# Editing an antibody Fv against the repressor NsrR

An aspartate on a helix of NsrR, right beside a leucine, gives this site its character: a negative charge next to a hydrophobic patch, with lysines and arginines nearby. The target is the HTH-type transcriptional repressor NsrR from a Flavobacteriales bacterium, and the binder is an antibody Fv.

Target sequence: MFSKACEYGIRAAMCLASFGRTDRRMSIREVAERTGSPEAFTAKVLRKLVEGGVVVSQRGPHGGFLISPEQARKIRISHIVDLIDGDSVYKGCGLGLDTCDARKPCPLHDQFAKVRADLRSMLEGTTLHDVVNGVPLDRIILKR

Starting Fv: VH: QVQLQESGPGLVAPSQSLSITCTVSGFSLSYNYMNWVRQPPGKGLEWLGMIKPKGSTYYNSALKSRLSISKDNSKSQVFLKMNSLHTDDTARYYCARLNALQEEYWGQGTTLTVSS VL: DIVLTQSPASLSASVGETVTITCRASGNVNKLLAWYQQKQGKSPQLLVYSASSLADGVPSRFSGSGSGTQYSLKINSLQPEDFGSYYCQHRHSTPWTFGGGTKLEIK

Modelled complex:
């Protein structure tokens, strides 16, 4: 469904939003450790999130990556998906057919279209704050 | 720092095609949403469509058959094409970076007149 | 497509008055609603996003509220610079339609 980059992007954002509730900035190493991803991969994903305005980056000895509570209320999960995977999760045929559209639908075209519309609605309607609010820091499990 | 500048033909005959270019600076098109909006003289704003960071496009339903939005990330340009122009397409055309995560920016707009 | 109906279409008021503009959606937009101000000859400027959050630099005399299908923009103690046109826009689903606009004129 989501690419690995997108899965880890969402996990990284959840991690940063959770610790951002205490104004704690995190290094690439800390994020990678908590999401179970290599540091190089984490750095690549975080760069996309910074460029897209999801994550704030600051250099220096008190620097790191942050998603503040105010920012977490603005960020929808669809924003992260748009930056990393684009629309591929909302499109395509569930049967893998090359030419599946309204003129030549696959046997399940309408059924998959409804599922994908519901997925879009859920991702667009869910803020990062909604996901992390009220979850204790020791209960945030983002590793596999 | 962030700048958006539309450029277009100004005057076009009916039934012809429109092509408007939005040149941006101060941010990457690879990570940002870009929108087109028009405003006929003395009338309200009409959303035309968007192009998402990864290139997916969405259009105003009433105009979809005549619209095409594309971009060139390396040239920092977004393109709006519209076919089969009518006099009703006379408007000021804006490109804009619209999303709630970052500061929004609008170009100054470019005027298109469709007249025979 | 979701249609936004603004009311009133035009409004006359004096400096110092309080005015309210409404935006009714034909379907639930789940607070994904923005308000724009446009002065004559200028590009639109964002005032409110997510129904009630003020954009940076917007005076506190502006406030947005609402949920579901009913939204409003309130302007307390009108200033001379507040006269112009106002538009709501939803971002719940594509297309991101605008309301028809409200022209706020000096009495």
């Amino acid at each position: 469904m989501f690419s690995k980059a997108c899965e880890y992007g969402i996990r990284a954002a959840m991690c940063l939003a959770s610790f951002g509730r205490t104004d704690r900035r995190m290094s690439i190493r800390e994020v990678a450790e908590r999401t179970g991803s290599p540091e190089a991969f984490t750095a690549k994903v975080l760069r996309k999130l910074v460029e897209g305005g999801v994550v704030v980056s600051q250099r220096g000895p008190h620097g790191g990556f942050l998603i503040s509570p105010e920012q977490a209320r603005k960020i929808r999960i669809s924003h992260i998906v748009d930056l990393i995977d684009g629309d591929s999760v909302y499109k395509g045929c569930g049967l893998g057919l090359d030419t599946c559209d309204a003129r030549k639908p696959c046997p399940l075209h309408d059924q998959f279209a409804k599922v994908r519309a519901d997925l879009r609605s859920m991702l667009e309607g869910t803020t990062l704050h909604d996901v992390v609010n009220g979850v204790p820091l020791d209960r945030i499990i983002l590793k596999r | 720092q962030v700048q958006l500048q539309e450029s277009g033909p100004g005057l076009v005959a009916p039934s012809q095609s429109l092509s408007i270019t939005c040149t941006v600076s101060g941010f990457s098109l690879s990570y940002n949403y870009m929108n087109w909006v028009r405003q006929p003289p003395g009338k309200g704003l009409e959303w035309l469509g968007m192009i998402k960071p990864k290139g997916s496009t969405y259009y105003n339903s009433a105009l979809k058959s005549r619209l095409s939005i594309s971009k060139d990330n390396s040239k920092s340009q977004v393109f709006l094409k519209m076919n089969s122009l009518h006099t009703d397409d006379t408007a000021r055309y804006y490109c804009a970076r619209l999303n709630a995560l970052q500061e929004e920016y609008w170009g100054q707009g470019t005027t298109l007149t469709v007249s025979s | 497509d979701i249609v936004l109906t603004q009311s009133p279409a035009s409004l006359s008021a004096s400096v110092g008055e309080t005015v309210t503009i409404t935006c009714r959606a034909s379907g639930n937009v789940n607070k994904l609603l923005a308000w724009y101000q446009q002065k004559q000859g200028k590009s639109p400027q964002l005032l409110v996003y997510s129904a009630s959050s003020l954009a940076d630099g917007v005076p506190s005399r502006f406030s947005g509220s609402g949920s579901g299908t009913q939204y409003s923009l309130k302007i307390n103690s009108l200033q001379p610079e507040d006269f112009g046109s106002y538009y709501c826009q939803h971002r719940h689903s594509t297309p991101w339609t605008f309301g028809g606009g409200t022209k706020l004129e000096i009495k």

Numbering runs sequentially along each chain, not by an antibody scheme. All structures and binding outcomes here come from computation, and none has been measured.

That aspartate is target Asp82. In the starting design, our first running best, it hydrogen-bonds to heavy-chain Tyr33 and forms a salt bridge with heavy-chain Lys52.

## Step 1: heavy-chain tyrosine 31 to glycine

Changing heavy-chain tyrosine 31 to glycine lowers predicted affinity. This CDR-H1 ring lies against target Lys48, Glu51 and Leu83, and without it the Fv cannot be placed with confidence. A broad aromatic side chain probably suits both the leucine and the aliphatic stems of the charged residues.

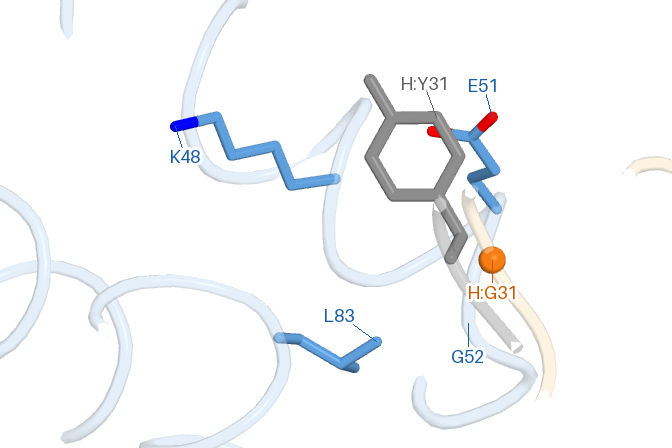
Heavy-chain tyrosine 31 (gray) to glycine (orange), with target Lys48, Glu51, Gly52 and Leu83 in blue. Each close-up shows one of several predicted models, with close polar atoms joined by dashes; the text counts only contacts that most of the models share.

## Step 2: heavy-chain proline 53 to glycine

With heavy-chain proline 53 to glycine, predicted affinity falls sharply. The proline, in CDR-H2, rests on target Leu83, whereas the variant has no reliable pose. Glycine removes nonpolar surface and frees the backbone, and either could be costly.

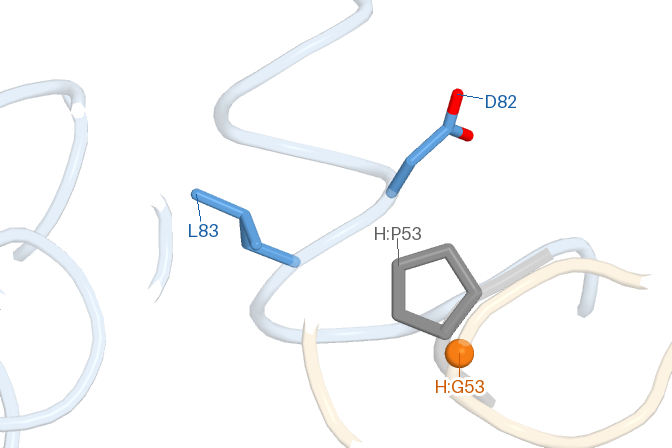
Heavy-chain proline 53 to glycine, beside target Asp82 and Leu83.

## Step 3: heavy-chain lysine 54 to asparagine

Heavy-chain lysine 54 to asparagine makes the Fv far less likely to bind, by the model. This CDR-H2 lysine sits near the like charge of target Lys48, but also lies along target Asp85 and Gly86. Asparagine yields no convincing complex, suggesting that the long side chain's contacts outweigh any repulsion.

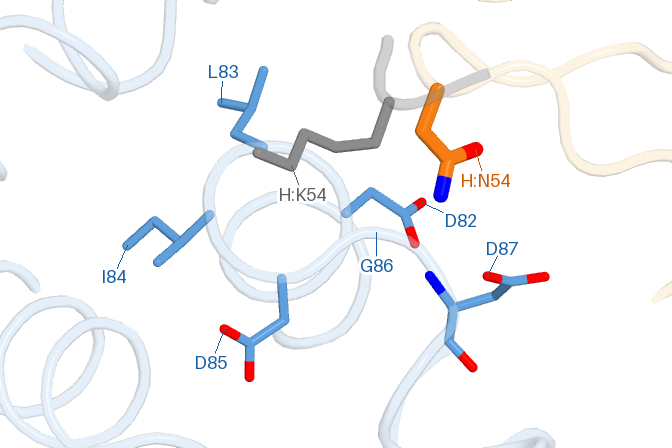
Heavy-chain lysine 54 to asparagine, with the target stretch from Asp82 to Asp87.

## Step 4: heavy-chain proline 53 to serine

Predicted affinity is much lower for heavy-chain proline 53 to serine. The modelled placement becomes uncertain, as with glycine. A small polar residue presumably replaces neither proline's rigidity nor its fit against target Leu83.

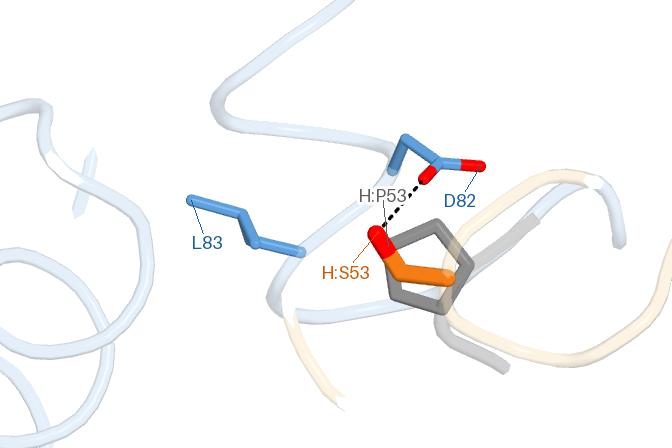
Heavy-chain proline 53 to serine, next to target Asp82 and Leu83.

## Step 5: light-chain histidine 92 to phenylalanine

Light-chain histidine 92 to phenylalanine leaves predicted affinity about the same. The CDR-L3 histidine grazes target Glu124, while phenylalanine settles on target Gly125. Elsewhere, the heavy-chain Ala100 backbone gains a hydrogen bond to target Lys74, light-chain Tyr49 bonds to target Glu70, and heavy-chain Leu101 reaches target Gly53. These additions bring no net benefit, and the histidine stays.

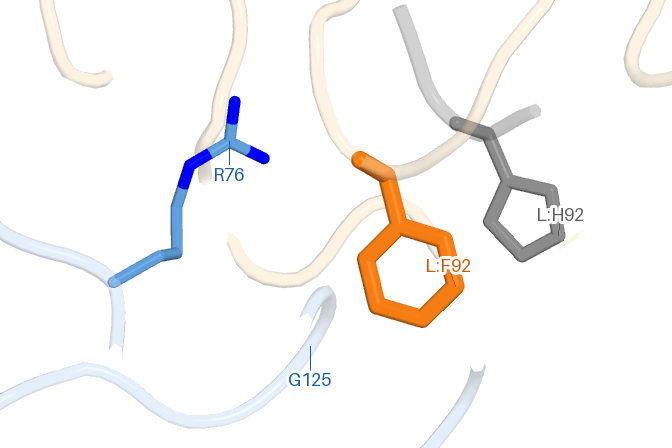
Light-chain histidine 92 to phenylalanine, with target Arg76 and Gly125.

## Step 6: heavy-chain tyrosine 33 to lysine

On changing heavy-chain tyrosine 33 to lysine, predicted affinity falls steeply. The CDR-H1 tyrosine both presses against target Asp82 and hydrogen-bonds to it. Lysine offers a complementary charge, yet no dependable pose emerges. The ring's shape may matter more, or another positive charge near heavy-chain Lys52 may be unwelcome.

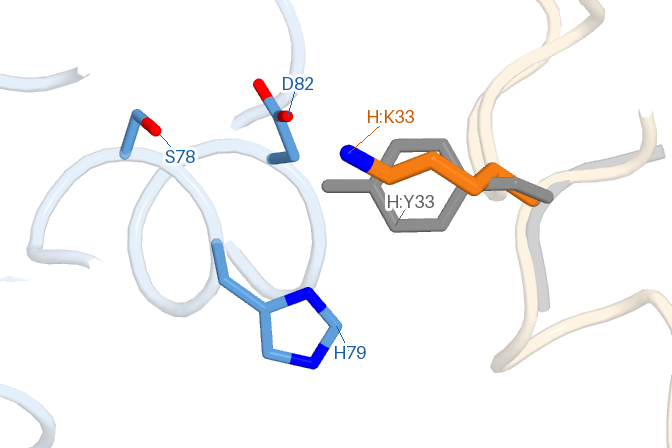
Heavy-chain tyrosine 33 to lysine, with target Ser78, His79 and Asp82.

## Step 7: heavy-chain lysine 52 to aspartate

Heavy-chain lysine 52 to aspartate gives much lower predicted affinity. From CDR-H2, the lysine forms salt bridges with target Asp82 and Asp87, despite target Arg120 close by. The variant cannot be positioned reliably, most likely because it puts a carboxylate against carboxylates.

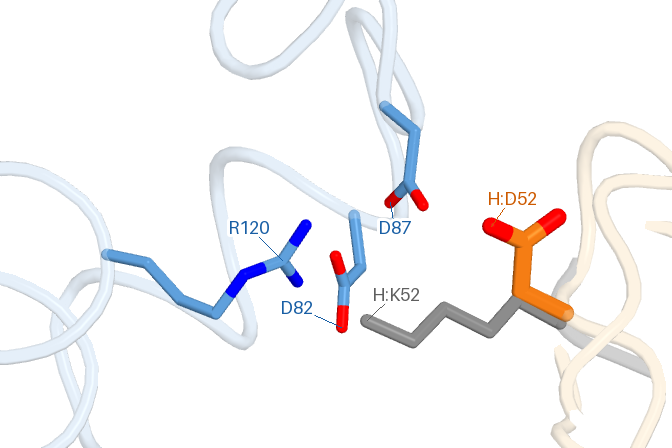
Heavy-chain lysine 52 to aspartate, laid onto the earlier design's pose, with target Asp82, Asp87 and Arg120.

## Step 8: heavy-chain proline 53 to leucine and serine 56 to methionine, light-chain leucine 32 to isoleucine

Combining heavy-chain proline 53 to leucine, heavy-chain serine 56 to methionine and light-chain leucine 32 to isoleucine makes binding far less likely, by the model. The original residues touch target Leu83, Asp87 and Arg76 respectively, and the variant's arrangement is uncertain. Earlier steps make the lost proline a suspect, but these edits cannot be separated.

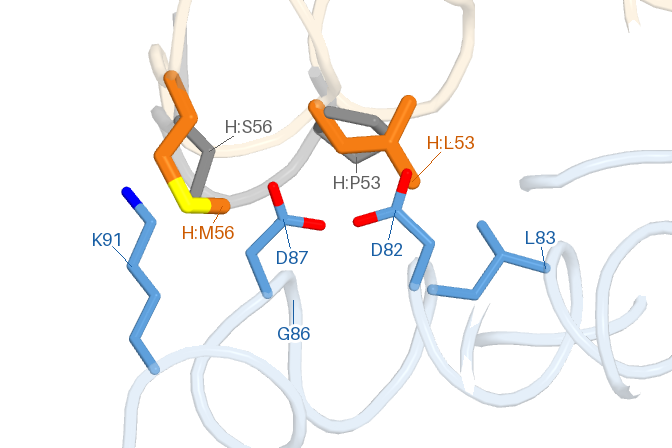
Heavy-chain proline 53 to leucine and serine 56 to methionine, with target Asp82, Leu83, Gly86, Asp87 and Lys91.

## Step 9: heavy-chain serine 56 to lysine

For heavy-chain serine 56 to lysine, predicted affinity is far lower. This CDR-H2 serine sits against target Asp87, but lysine produces no trustworthy complex. Heavy-chain Lys52 already pairs with that aspartate and target Lys91 is nearby, so the edit may crowd positive charges together.

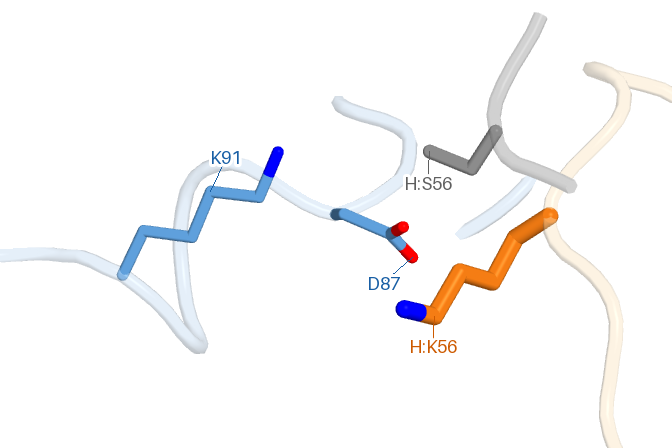
Heavy-chain serine 56 to lysine, near target Asp87 and Lys91.

## Step 10: heavy-chain tyrosine 31 to methionine, tyrosine 33 to glycine and leucine 101 to isoleucine

With heavy-chain tyrosine 31 to methionine, tyrosine 33 to glycine and leucine 101 to isoleucine together, predicted affinity falls a long way. The rings covering target Leu83 and Asp82 disappear, and the CDR-H3 residue facing target Lys74, Ile75 and His79 changes its branching. No credible pose remains, and each edit's share is unknown.

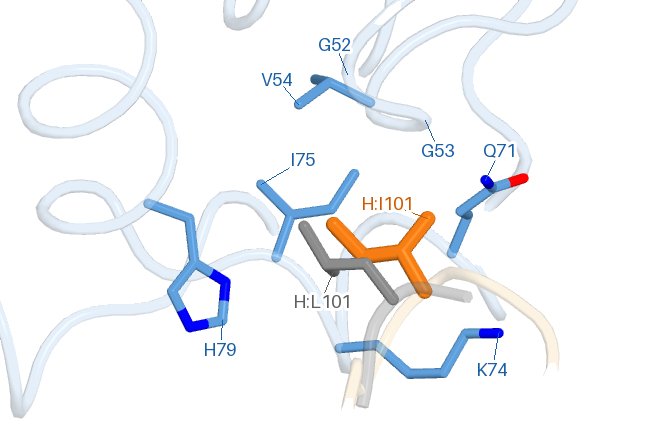
Heavy-chain leucine 101 to isoleucine, with target residues including Lys74, Ile75 and His79.

## Step 11: light-chain arginine 91 to glutamine

With light-chain arginine 91 to glutamine, predicted affinity rises. Neither residue at this CDR-L3 position touches the target consistently, so contacts do not explain the gain. The variant replaces the starting design as the running best.

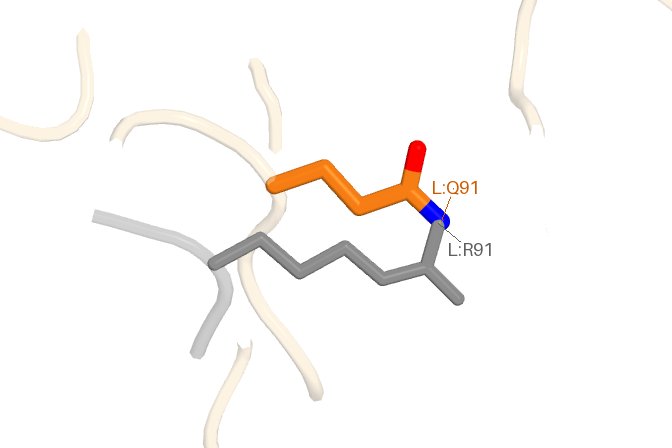
Light-chain arginine 91 to glutamine, with no target residue close enough to draw.

## Step 12: heavy-chain tyrosine 31 to glycine

Repeated on the new running best, heavy-chain tyrosine 31 to glycine gives much lower predicted affinity. This time there is a pose to inspect. Where the ring lay on target Lys48, Glu51 and Leu83, glycine only brushes target Glu51, Gly52, His79 and Leu83, and heavy-chain Gln102 leaves target Gly53. A new hydrogen bond from heavy-chain Ser30 to target Glu51 apparently cannot repay the lost packing.

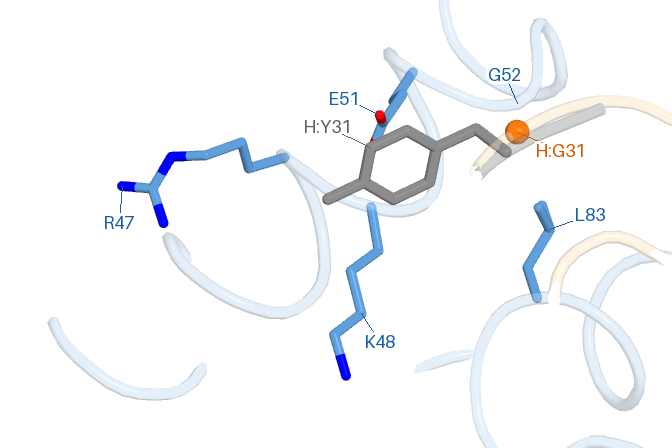
Heavy-chain tyrosine 31 to glycine, with target Arg47, Lys48, Glu51, Gly52 and Leu83.

## Step 13: heavy-chain serine 30 to lysine

After heavy-chain serine 30 to lysine, the Fv is about as likely to bind, by the model. Neither side chain makes lasting contact with the target, which may explain the tolerance at this CDR-H1 position. The edit is not kept.

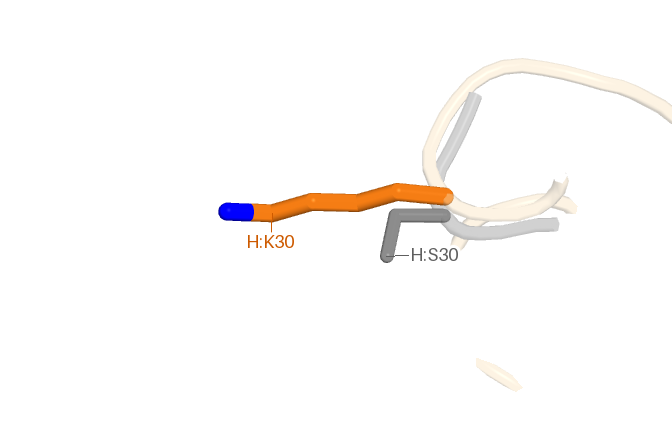
Heavy-chain serine 30 to lysine, with no target residue within drawing range.

## Step 14: heavy-chain serine 56 to tyrosine

Heavy-chain serine 56 to tyrosine leaves predicted affinity essentially level. In the running best, serine touches and hydrogen-bonds to target Asp87. Tyrosine gives up the bond but spreads across target Gly86 and Asp87, seemingly an even trade, so size alone is unlikely to explain the lysine result. Serine is retained.

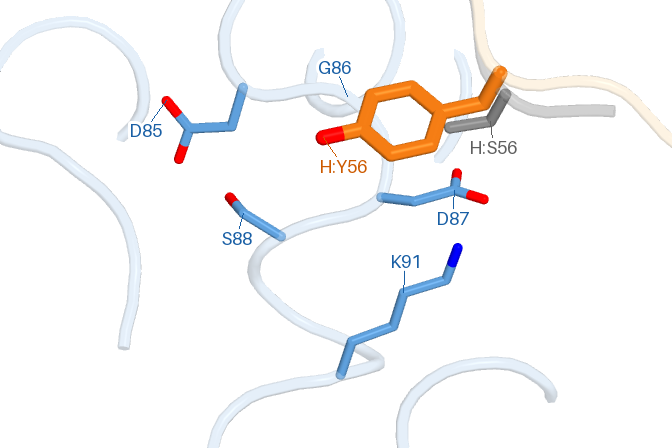
Heavy-chain serine 56 to tyrosine, with target Asp85 through Ser88 and Lys91.

## Step 15: heavy-chain tyrosine 31 to aspartate

Changing heavy-chain tyrosine 31 to aspartate makes predicted affinity fall sharply. The contacts with target Lys48, Glu51 and Leu83 give way to an ill-defined complex. Like glycine, aspartate probably cannot cover this patch, and it may also repel target Glu51.

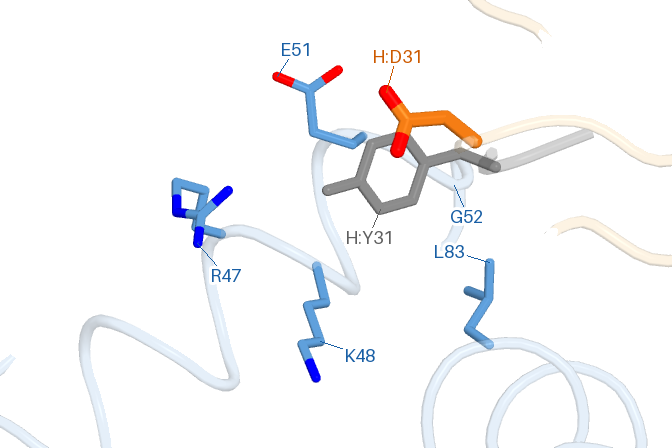
Heavy-chain tyrosine 31 to aspartate, laid onto the earlier design's pose, with target residues including Lys48, Glu51 and Leu83.

## Step 16: light-chain asparagine 30 to arginine, serine 93 to asparagine and threonine 94 to serine

With light-chain asparagine 30 to arginine, serine 93 to asparagine and threonine 94 to serine, predicted affinity is higher. In CDR-L1, Asn30 only skims target Arg76 and Gly125, whereas the longer arginine touches and hydrogen-bonds to target Ser121. In CDR-L3, position 93, previously unengaged, now meets target Arg120 and makes a backbone hydrogen bond with target Glu124, while position 94 still has no stable contact.

Light-chain Leu32 and His92 also come to rest on target Glu124 and Ser121 respectively. Broader engagement of this helix plausibly explains the gain, though no single edit can be credited. All three enter the running best.

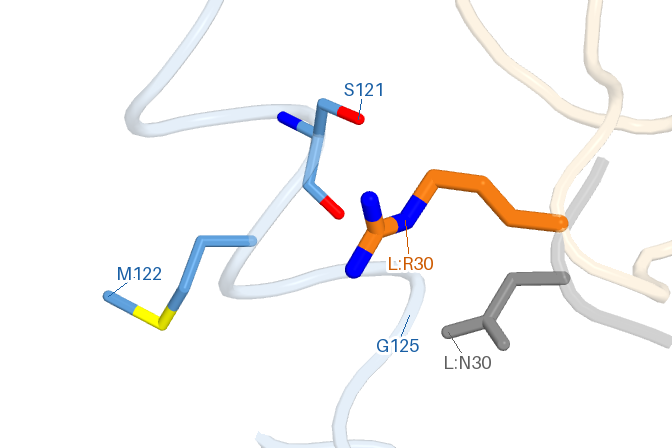
Light-chain asparagine 30 to arginine, with the old binder laid onto the new pose, beside target Ser121, Met122 and Gly125.

## Step 17: light-chain serine 53 to glycine

Light-chain serine 53 to glycine makes the Fv more likely to bind, by the model. This CDR-L2 position has no persistent target contact before or after, and light-chain framework Tyr49 actually loses its hydrogen bond to target Lys74. The contacts leave the improvement unexplained, and the edit is kept.

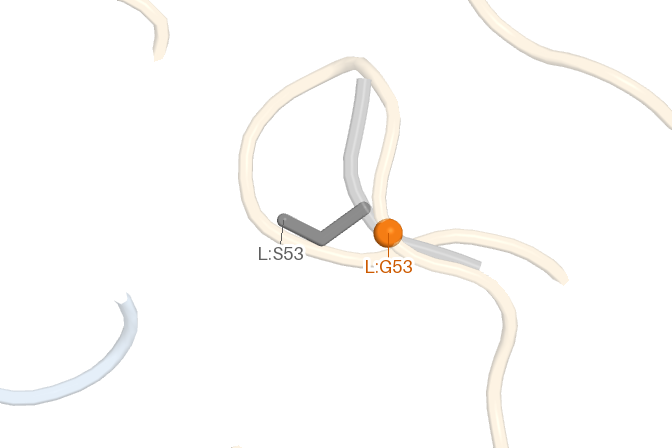
Light-chain serine 53 to glycine, with no target residue near enough to show.

## The resulting design

The best design overall carries five light-chain edits: asparagine 30 to arginine, serine 53 to glycine, arginine 91 to glutamine, serine 93 to asparagine and threonine 94 to serine. Its predicted affinity is far higher than the starting design's, and its interface is modelled with confidence.

Final Fv: VH: QVQLQESGPGLVAPSQSLSITCTVSGFSLSYNYMNWVRQPPGKGLEWLGMIKPKGSTYYNSALKSRLSISKDNSKSQVFLKMNSLHTDDTARYYCARLNALQEEYWGQGTTLTVSS VL: DIVLTQSPASLSASVGETVTITCRASGNVRKLLAWYQQKQGKSPQLLVYSASGLADGVPSRFSGSGSGTQYSLKINSLQPEDFGSYYCQHQHNSPWTFGGGTKLEIK

In this complex, light-chain Arg30 has exchanged target Ser121 for contact with target Gly125 and a backbone hydrogen bond with target Arg76. Light-chain His92 and the Asn93 backbone both hydrogen-bond to target Glu124.

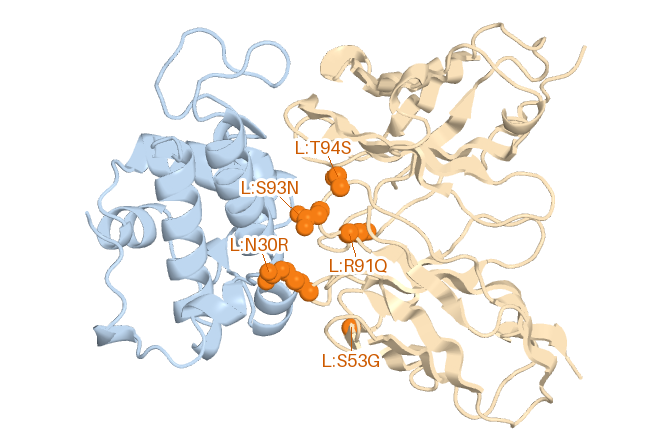
The whole final complex, with the target pale blue, the binder pale orange and side chains that differ from the start as orange spheres.

## What NsrR wants from a binder

The predictions favor preserving the heavy-chain core: aromatic Tyr31 over target Lys48, Glu51 and Leu83, hydrogen-bonding Tyr33 on target Asp82, positive Lys52 between target Asp82 and Asp87, rigid Pro53 on target Leu83, and long Lys54 along target Leu83 to Gly86. Heavy-chain position 56 accepts serine or tyrosine. Heavy-chain Tyr58, Leu101 and Gln102 also line the interface, though none is tested alone.

The predicted gains lie in the light chain: polar residues at positions 30 and 93 near the target helix bearing Glu124, tested only together with Ser94, plus Gln91 and Gly53 away from direct contact. The predictions argue against shrinking the heavy-chain CDR-H1 tyrosines, replacing heavy-chain Pro53 or Lys54, putting aspartate at heavy-chain 31 or 52, and adding lysine at heavy-chain 33 or 56 simply because a target aspartate is close.